The binder covered a largely helical surface of the Spo0A C-terminal domain-containing protein from Bacillota, where hydrophobic side chains lay among charged and polar ones.

Target sequence: MDTAKAKKALKKLAKQKGISERAVRQEIEIAIQEAMKSPDPQAQAFWKSIPHKGEQPTPEEVITYIADMVKE

Starting nanobody: EVQLVESGGGLVQPGGSLRLSCAASGSATFPLVTAWYRQAPGKGRELVAGINLLDETNYADSVKGRFTISRDNAKNTLYLQMNSLRPEDTAVYYCAFGVGFRRGYFLAGYWGQGTLVTVSS

Backbone model:
Amino acid sequence: MDTAKAKKALKKLAKQKGISERAVRQEIEIAIQEAMKSPDPQAQAFWKSIPHKGEQPTPEEVITYIADMVKE
Amino acid sequence: EVQLVESGGGLVQPGGSLRLSCAASGSATFPLVTAWYRQAPGKGRELVAGINLLDETNYADSVKGRFTISRDNAKNTLYLQMNSLRPEDTAVYYCAFGVGFRRGYFLAGYWGQGTLVTVSS
Repeated sequence: MDTAKAKKALKKLAKQKGISERAVRQEIEIAIQEAMKSPDPQAQAFWKSIPHKGEQPTPEEVITYIADMVKE
Repeated sequence: EVQLVESGGGLVQPGGSLRLSCAASGSATFPLVTAWYRQAPGKGRELVAGINLLDETNYADSVKGRFTISRDNAKNTLYLQMNSLRPEDTAVYYCAFGVGFRRGYFLAGYWGQGTLVTVSS
């Protein structure tokens, strides 16, 4: 999974919102963690399908995966 | 809490134009994907247009070339510009903000209340 476009998008979003890239990453991490708590089986299947290196997907990995789905 | 408010719907003649807006507040200000859906009487809800954080877009075939999705991240607002409207575009239009979706369903996200668009002579 190539995450370079996601990293560029995070930089752009930070500039647009007037906050640091670290703050944008932290807000998105919180949103992902909350969404992963959903008991909905379809939501759980979605999260399990996301390729990731660690124990859970990073913001860049999620953004890249969702971007591919929108192109569909 | 998160609130999505659609506006801009109304009655318009065939060939006319409307611009829909969807303003987000609360924790919905960092969505990873945003989309417009519509539901015509007697039909299921269908995807109209979506846009991701990379500014990549997807449109239903029935609206390509006529509708344009866009967003303003500073204002937390999603837009749908609808041109060359036809009677078959008549529907309640919904915005959706979230972190992911499958075809036909928006996962772990938020929905607006809807705004009615009627295209009639």

Numbering is sequential along each chain, not an antibody scheme, and every mutation was in the nanobody. All structures and effects came from comparing computer-predicted complexes, not from measurements.

The first candidate combined Phe30→Ile in CDR1 with Leu54→Asp in CDR2. Phe30 had rested against target Lys17, Ile19, Val24, Glu27 and Ile28, and Leu54 against target Lys5 and Ala67. One would expect weaker binding than from the start, which remained the working design. No reliable pose emerged, though burying a charge in place of leucine could have been costly.

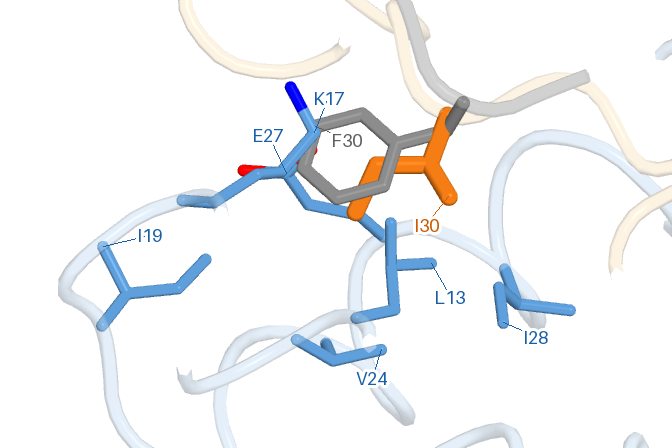
Phe30→Ile near target Lys17, Val24 and Ile28, with the old side chain gray, the new one orange and target residues blue. Dashes in these pictures mark polar contacts in a single prediction; the text follows the consensus of the predictions, so the two can differ.

Phe30→Ile then came with Asn58→Lys and Arg103→Gly. Asn58 in CDR2 had hydrogen-bonded to target Val70's backbone, and Arg103 in CDR3 had touched target Glu72. In simulations, this variant was predicted to bind about as favorably as the working design. Ile30 occupied much the same patch, Lys58 bonded to target Glu72's backbone, and Gly103 lost contact. Isoleucine looked tolerable, casting suspicion on the earlier Asp54.

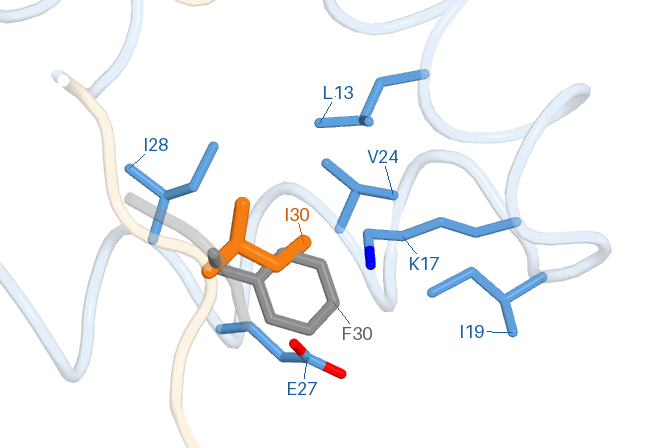
Phe30→Ile among target Leu13, Lys17, Val24 and Ile28.

Next were Leu32→Met in CDR1 and Val99→Met in CDR3, whose original side chains met target Val62 and Ile66, and target Trp47, respectively. Predicted binding persisted essentially unchanged. Met32 also reached target Ile28 and Ile63, while Met99 stayed against Trp47. Both sites apparently accepted a flexible hydrophobe without rewarding it.

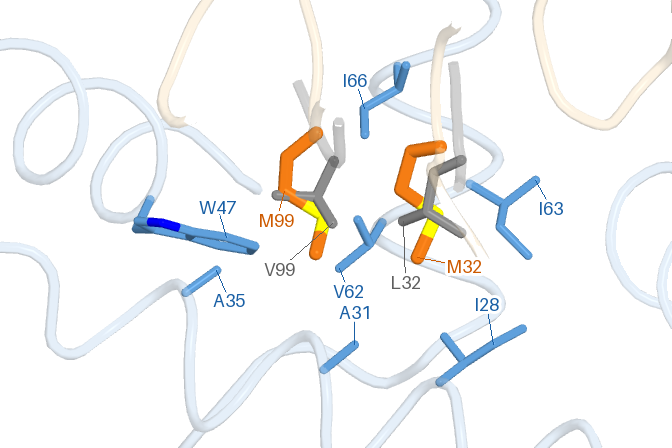
Leu32→Met and Val99→Met with target Ile28, Trp47, Val62 and Ile66.

Phe101→Tyr and Arg103→Gly altered CDR3 residues touching target Val70 and Glu72, respectively. One would expect this pair to bind about as tightly as the working design. Tyr101 kept the ring against Val70, and losing the Glu72 contact again seemed to matter little.

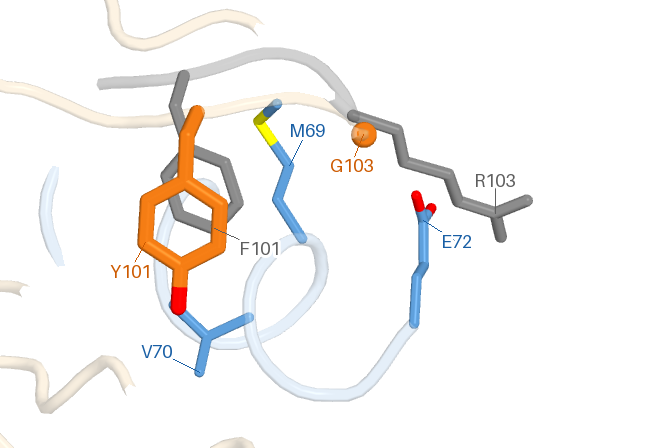
Phe101→Tyr and Arg103→Gly beside target Met69, Val70 and Glu72.

Gly100→Ser changed a CDR3 residue that grazed target Phe46 and Ile66, and Arg103→Asp reversed the charge beside target Glu72. The simulated complex was about as favorable as before. Ser100 made only glancing contacts and Asp103 no lasting ones, suggesting that Arg103 was dispensable.

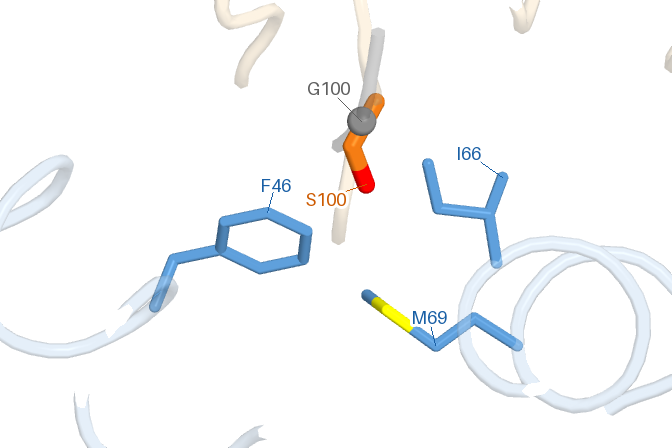
Gly100→Ser near target Phe46, Ile66 and Met69.

Phe30→Ile and Phe101→Tyr were then paired, replacing the rings at the target's Val24 patch and at its Val70. Predicted binding improved, and this became the working design. Ile30 kept the old partners except Ile19, while Tyr101 only brushed target Phe46, Met69 and Val70. Nanobody Val99 gained target Ala31, and nanobody Tyr105 hydrogen-bonded to target Asp40. The loops may have settled better together, but neither mutation could be credited alone.

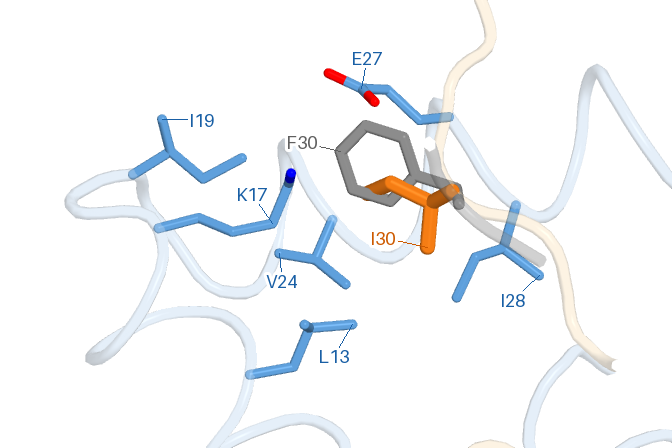
Phe30→Ile against target Lys17, Val24, Glu27 and Ile28.

Ile30→Thr and Val33→His changed CDR1 at the target's Val24 patch and at its Ile66. One would expect looser binding than from the working design. Thr30 hydrogen-bonded to target Glu27 but left Lys17 and Val24, while His33 stayed against Ile66. Polar groups probably made poor substitutes for hydrophobic cover.

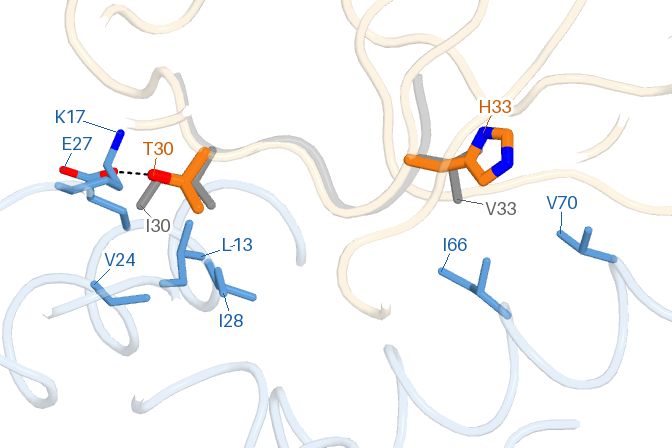
Ile30→Thr and Val33→His with target Val24, Glu27, Ile28 and Ile66.

Another candidate carried Val33→Ala, Tyr101→Val and Tyr105→Asn. Val33 had contacted target Ile66, Tyr101 had skimmed target Val70, and Tyr105 in CDR3 had engaged target Asp40 and Gln42. This variant was predicted to bind less favorably than the working design. Ala33 and Val101 made only faint contacts and Asn105 no steady ones, so the smaller side chains probably left too much uncovered.

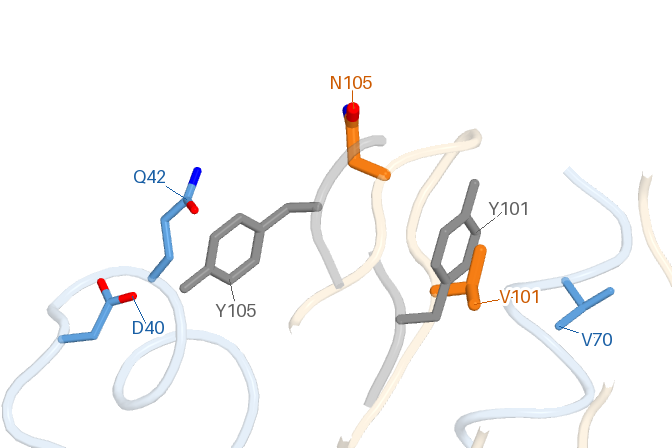
Tyr101→Val and Tyr105→Asn near target Asp40, Gln42 and Val70.

Leu53→Ile and Thr57→Val in CDR2 came with Val99→Tyr. On the target, Leu53 had met Leu13 and Ile63, Thr57 had grazed Val70, and Val99 had met Ala31, Ala35 and Trp47. Predicted binding held roughly steady. Ile53 and Tyr99 kept those partners and Val57 lost its contact, so position 99 seemed to have room for a ring.

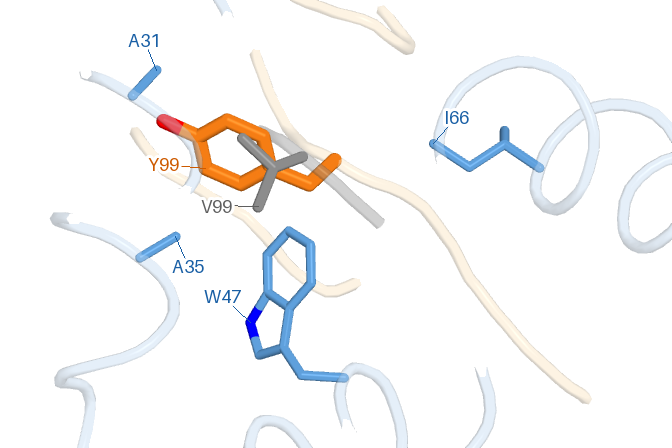
Val99→Tyr beside target Ala31, Ala35 and Trp47.

Tyr101→Leu and Tyr105→His replaced the tyrosines near target Val70 and target Asp40, respectively. One would expect this variant to bind more weakly. Leu101 only skimmed target Ile66 and Met69, and His105 hydrogen-bonded to target Gln42 instead of Asp40. Position 101 may have preferred an aromatic ring, though its effect was not isolated.

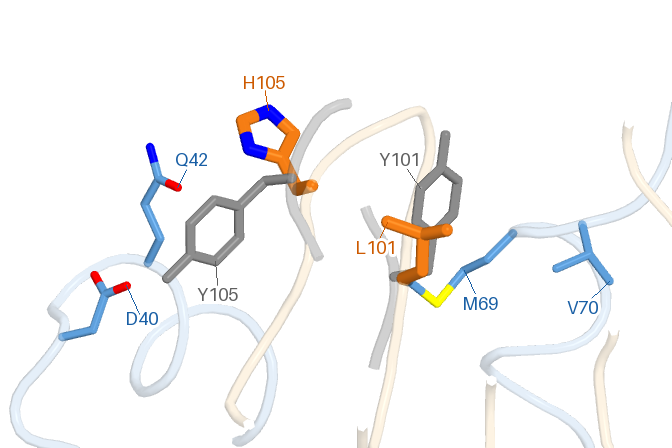
Tyr101→Leu and Tyr105→His with target Asp40, Gln42, Met69 and Val70.

Thr29→Pro and Ile30→Tyr altered neighbors in CDR1, one grazing target Glu27 and the other covering the target's Val24 patch. The modelled complex was less favorable than the working design's. Pro29 reached target Ala31, but Tyr30 lay against target Leu13 and Lys17, abandoning Val24, Glu27 and Ile28. Since phenylalanine had fitted, the hydroxyl or a proline-constrained loop was a likelier cause than the ring.

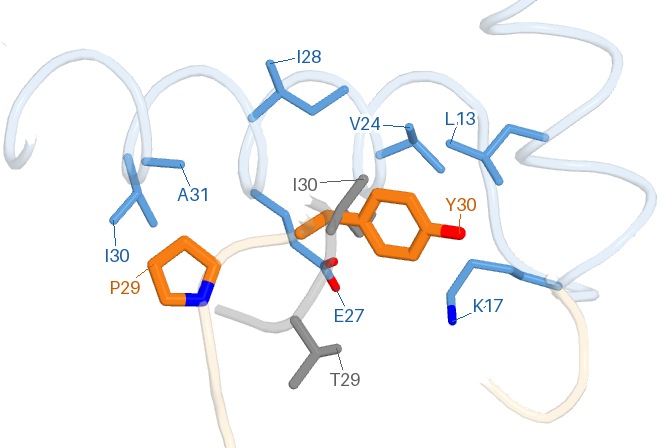
Ile30→Tyr and Thr29→Pro near target Leu13, Lys17, Val24 and Ala31.

Ile30→Arg changed the same site, alongside Asp55→Asn at a CDR2 residue just within reach of target Lys12. Predicted binding deteriorated sharply. The model found no convincing pose, plausibly because a long, charged side chain could not settle among the target's Val24 and Ile28.

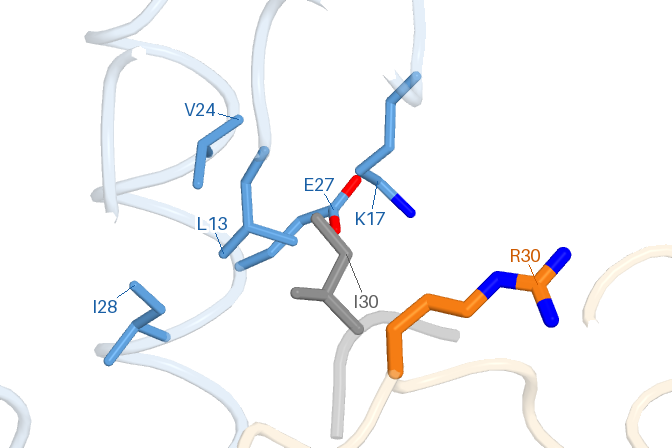
Ile30→Arg with target Leu13, Lys17, Val24 and Ile28.

Ala28→Ser, Asn52→Thr and Asn58→Lys came next. Ala28 in CDR1 had no steady partner, Asn52 in CDR2 lightly touched target Ile66, Ala67 and Val70, and Asn58 skimmed Val70. One would expect much tighter binding, and this became the working design. Thr52 sat firmly against Ile66 and Val70, while Ser28 and Lys58 made only slight contacts. Nanobody Tyr101 closed onto Val70, and nanobody Arg102 bonded to target Gln42 as Tyr105 let go. Threonine's methyl group plausibly suited the hydrophobic helix face, although no variant isolated it.

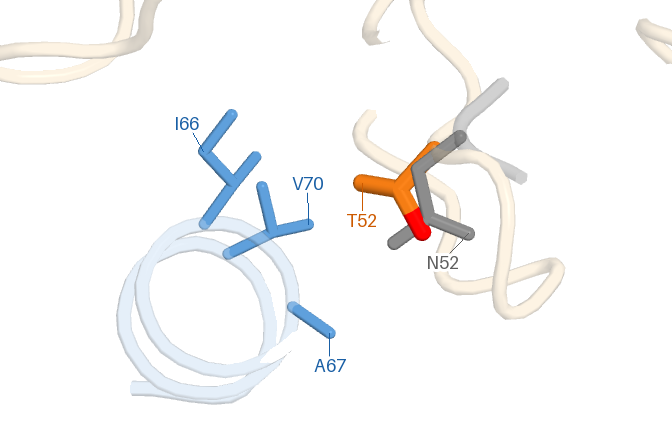
Asn52→Thr against target Ile66, Ala67 and Val70.

Glu56→Asp in CDR2 was combined with Arg102→Thr and Tyr105→Arg in CDR3. Glu56 had lain along target Ala67, Val70 and Lys71, Arg102 along target Gln42, Ala45 and Phe46, and Tyr105 had been free. In simulations of the complex, the computed binding was less favorable. Asp56 formed a salt bridge with Lys71 but lost Val70, and nanobody Thr52 lost target Ile66. Thr102 only brushed Gln42, to which Arg105 now bonded. The new polar links apparently did not repay the lost packing.

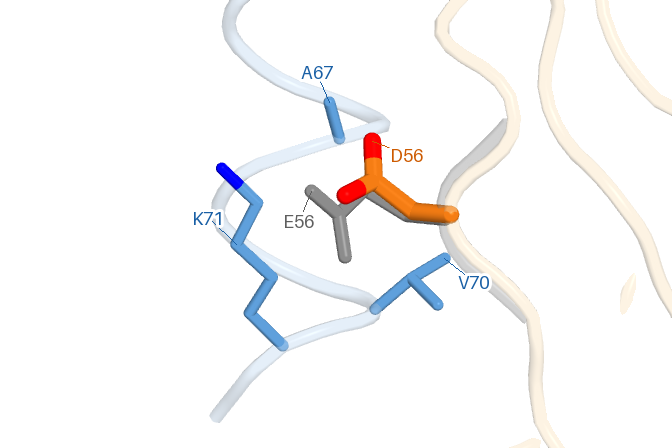
Glu56→Asp beside target Ala67, Val70 and Lys71.

Arg102→Thr and Tyr105→Arg were then tried alone, again changing the residue along target Gln42 and the uninvolved tyrosine. Predicted binding stayed about level with the working design. Both new side chains merely grazed Gln42. That traced the preceding loss to Glu56→Asp, probably because the shorter side chain could not reach target Val70.

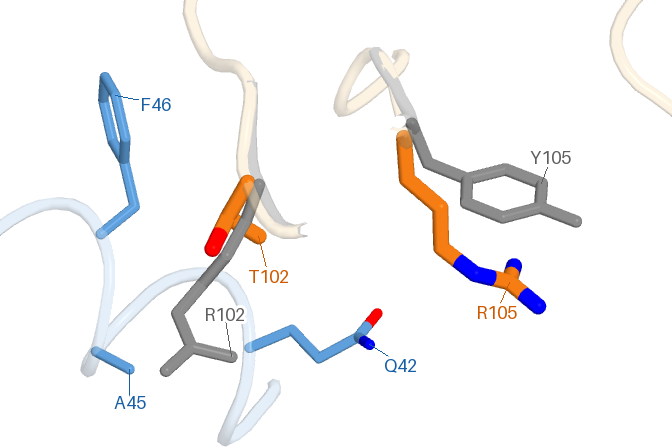
Arg102→Thr and Tyr105→Arg near target Gln42, Ala45 and Phe46.

Leu53→Arg and Gly100→Lys replaced a residue resting on target Ile63 and one skimming target Phe46 and Ile66. One would expect far weaker binding. No trustworthy pose resulted; either mutation could have forced a bulky charge against hydrophobic surface.

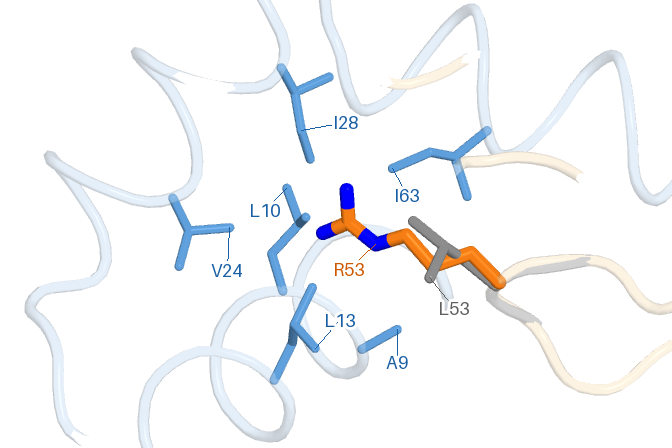
Leu53→Arg laid onto the earlier design's pose, with target Leu10, Leu13, Ile28 and Ile63.

Leu32→Tyr, Leu53→Ala and Leu54→Met changed three leucines around target Ile63. Leu32 had also met target Ile28, Ile32, Val62 and Ile66, and Leu54 target Lys5 and Ala67. The simulated complex was much less favorable. Tyr32 retained only Ile28, adding a hydrogen bond to its backbone. Ala53 and Met54 kept their partners, but nanobody Arg102 lost target Gln42 and Ala45. The likeliest explanation was that tyrosine did not fit the hydrophobic site leucine had filled.

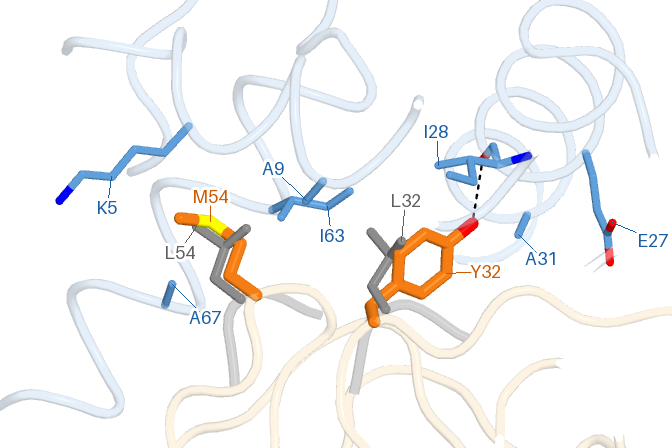
Leu32→Tyr and Leu54→Met with target Lys5, Ile28, Ile63 and Ala67.

Thr29→Phe was paired with Tyr105→Arg. Thr29 had lightly touched target Lys17 and Glu27, while Tyr105 lacked a steady partner. Predicted binding improved, and both mutations joined the working design. Phe29 lay against target Ala31 and Arg105 grazed target Gln42, while nanobody Ser28 and Leu53 gained target Glu27 and Leu13, respectively. A ring covering the small alanine was a plausible cause, though it was not tested alone.

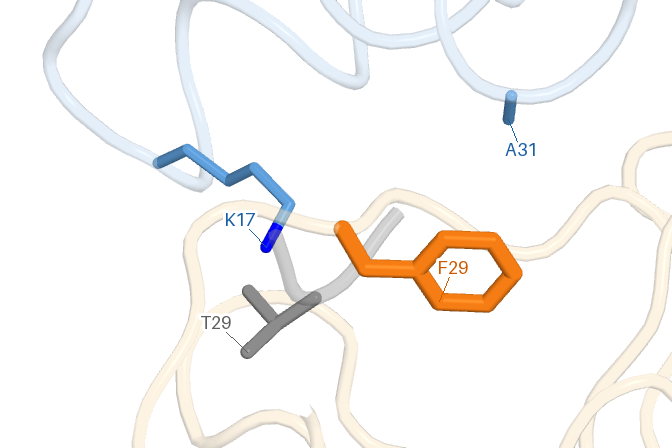
Thr29→Phe near target Lys17 and Ala31.

That candidate was the best overall, carrying Ala28→Ser, Thr29→Phe, Phe30→Ile, Asn52→Thr, Asn58→Lys, Phe101→Tyr and Tyr105→Arg. Its interface was confidently modelled, and it was predicted to bind far better than the start.

Final sequence: EVQLVESGGGLVQPGGSLRLSCAASGSSFIPLVTAWYRQAPGKGRELVAGITLLDETKYADSVKGRFTISRDNAKNTLYLQMNSLRPEDTAVYYCAFGVGYRRGRFLAGYWGQGTLVTVSS

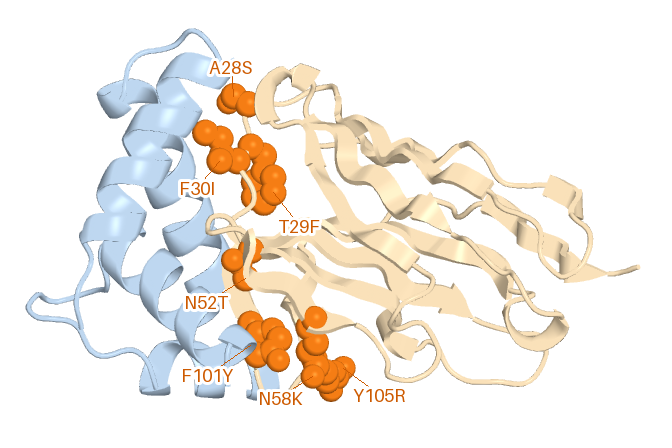
The final complex, with the target pale blue, the nanobody pale orange and side chains that differ from the start as orange spheres.

For this target, the predictions favored close-fitting hydrophobic cover. In CDR1, that meant isoleucine at 30 against target Val24 and Ile28, leucine or methionine at 32 against target Val62, Ile63 and Ile66, valine at 33, and probably phenylalanine at 29. In CDR2, they favored threonine at 52, leucine or isoleucine at 53, leucine at 54, and glutamate rather than aspartate at 56, together covering the target helix from Ile63 to Lys71.

CDR3 did best with a hydrophobe at 99 against target Trp47, a small residue at 100 and an aromatic at 101, while 102, 103 and 105 seemed more forgiving. Framework Asn73 and Asn76, never varied, hydrogen-bonded to target Gln16 and Lys17. With the caution that mutations came in groups, the predictions argued against charges at nanobody positions 30, 53, 54 and 100, tyrosine at 30 or 32, and giving up hydrophobic packing for a single hydrogen bond or salt bridge.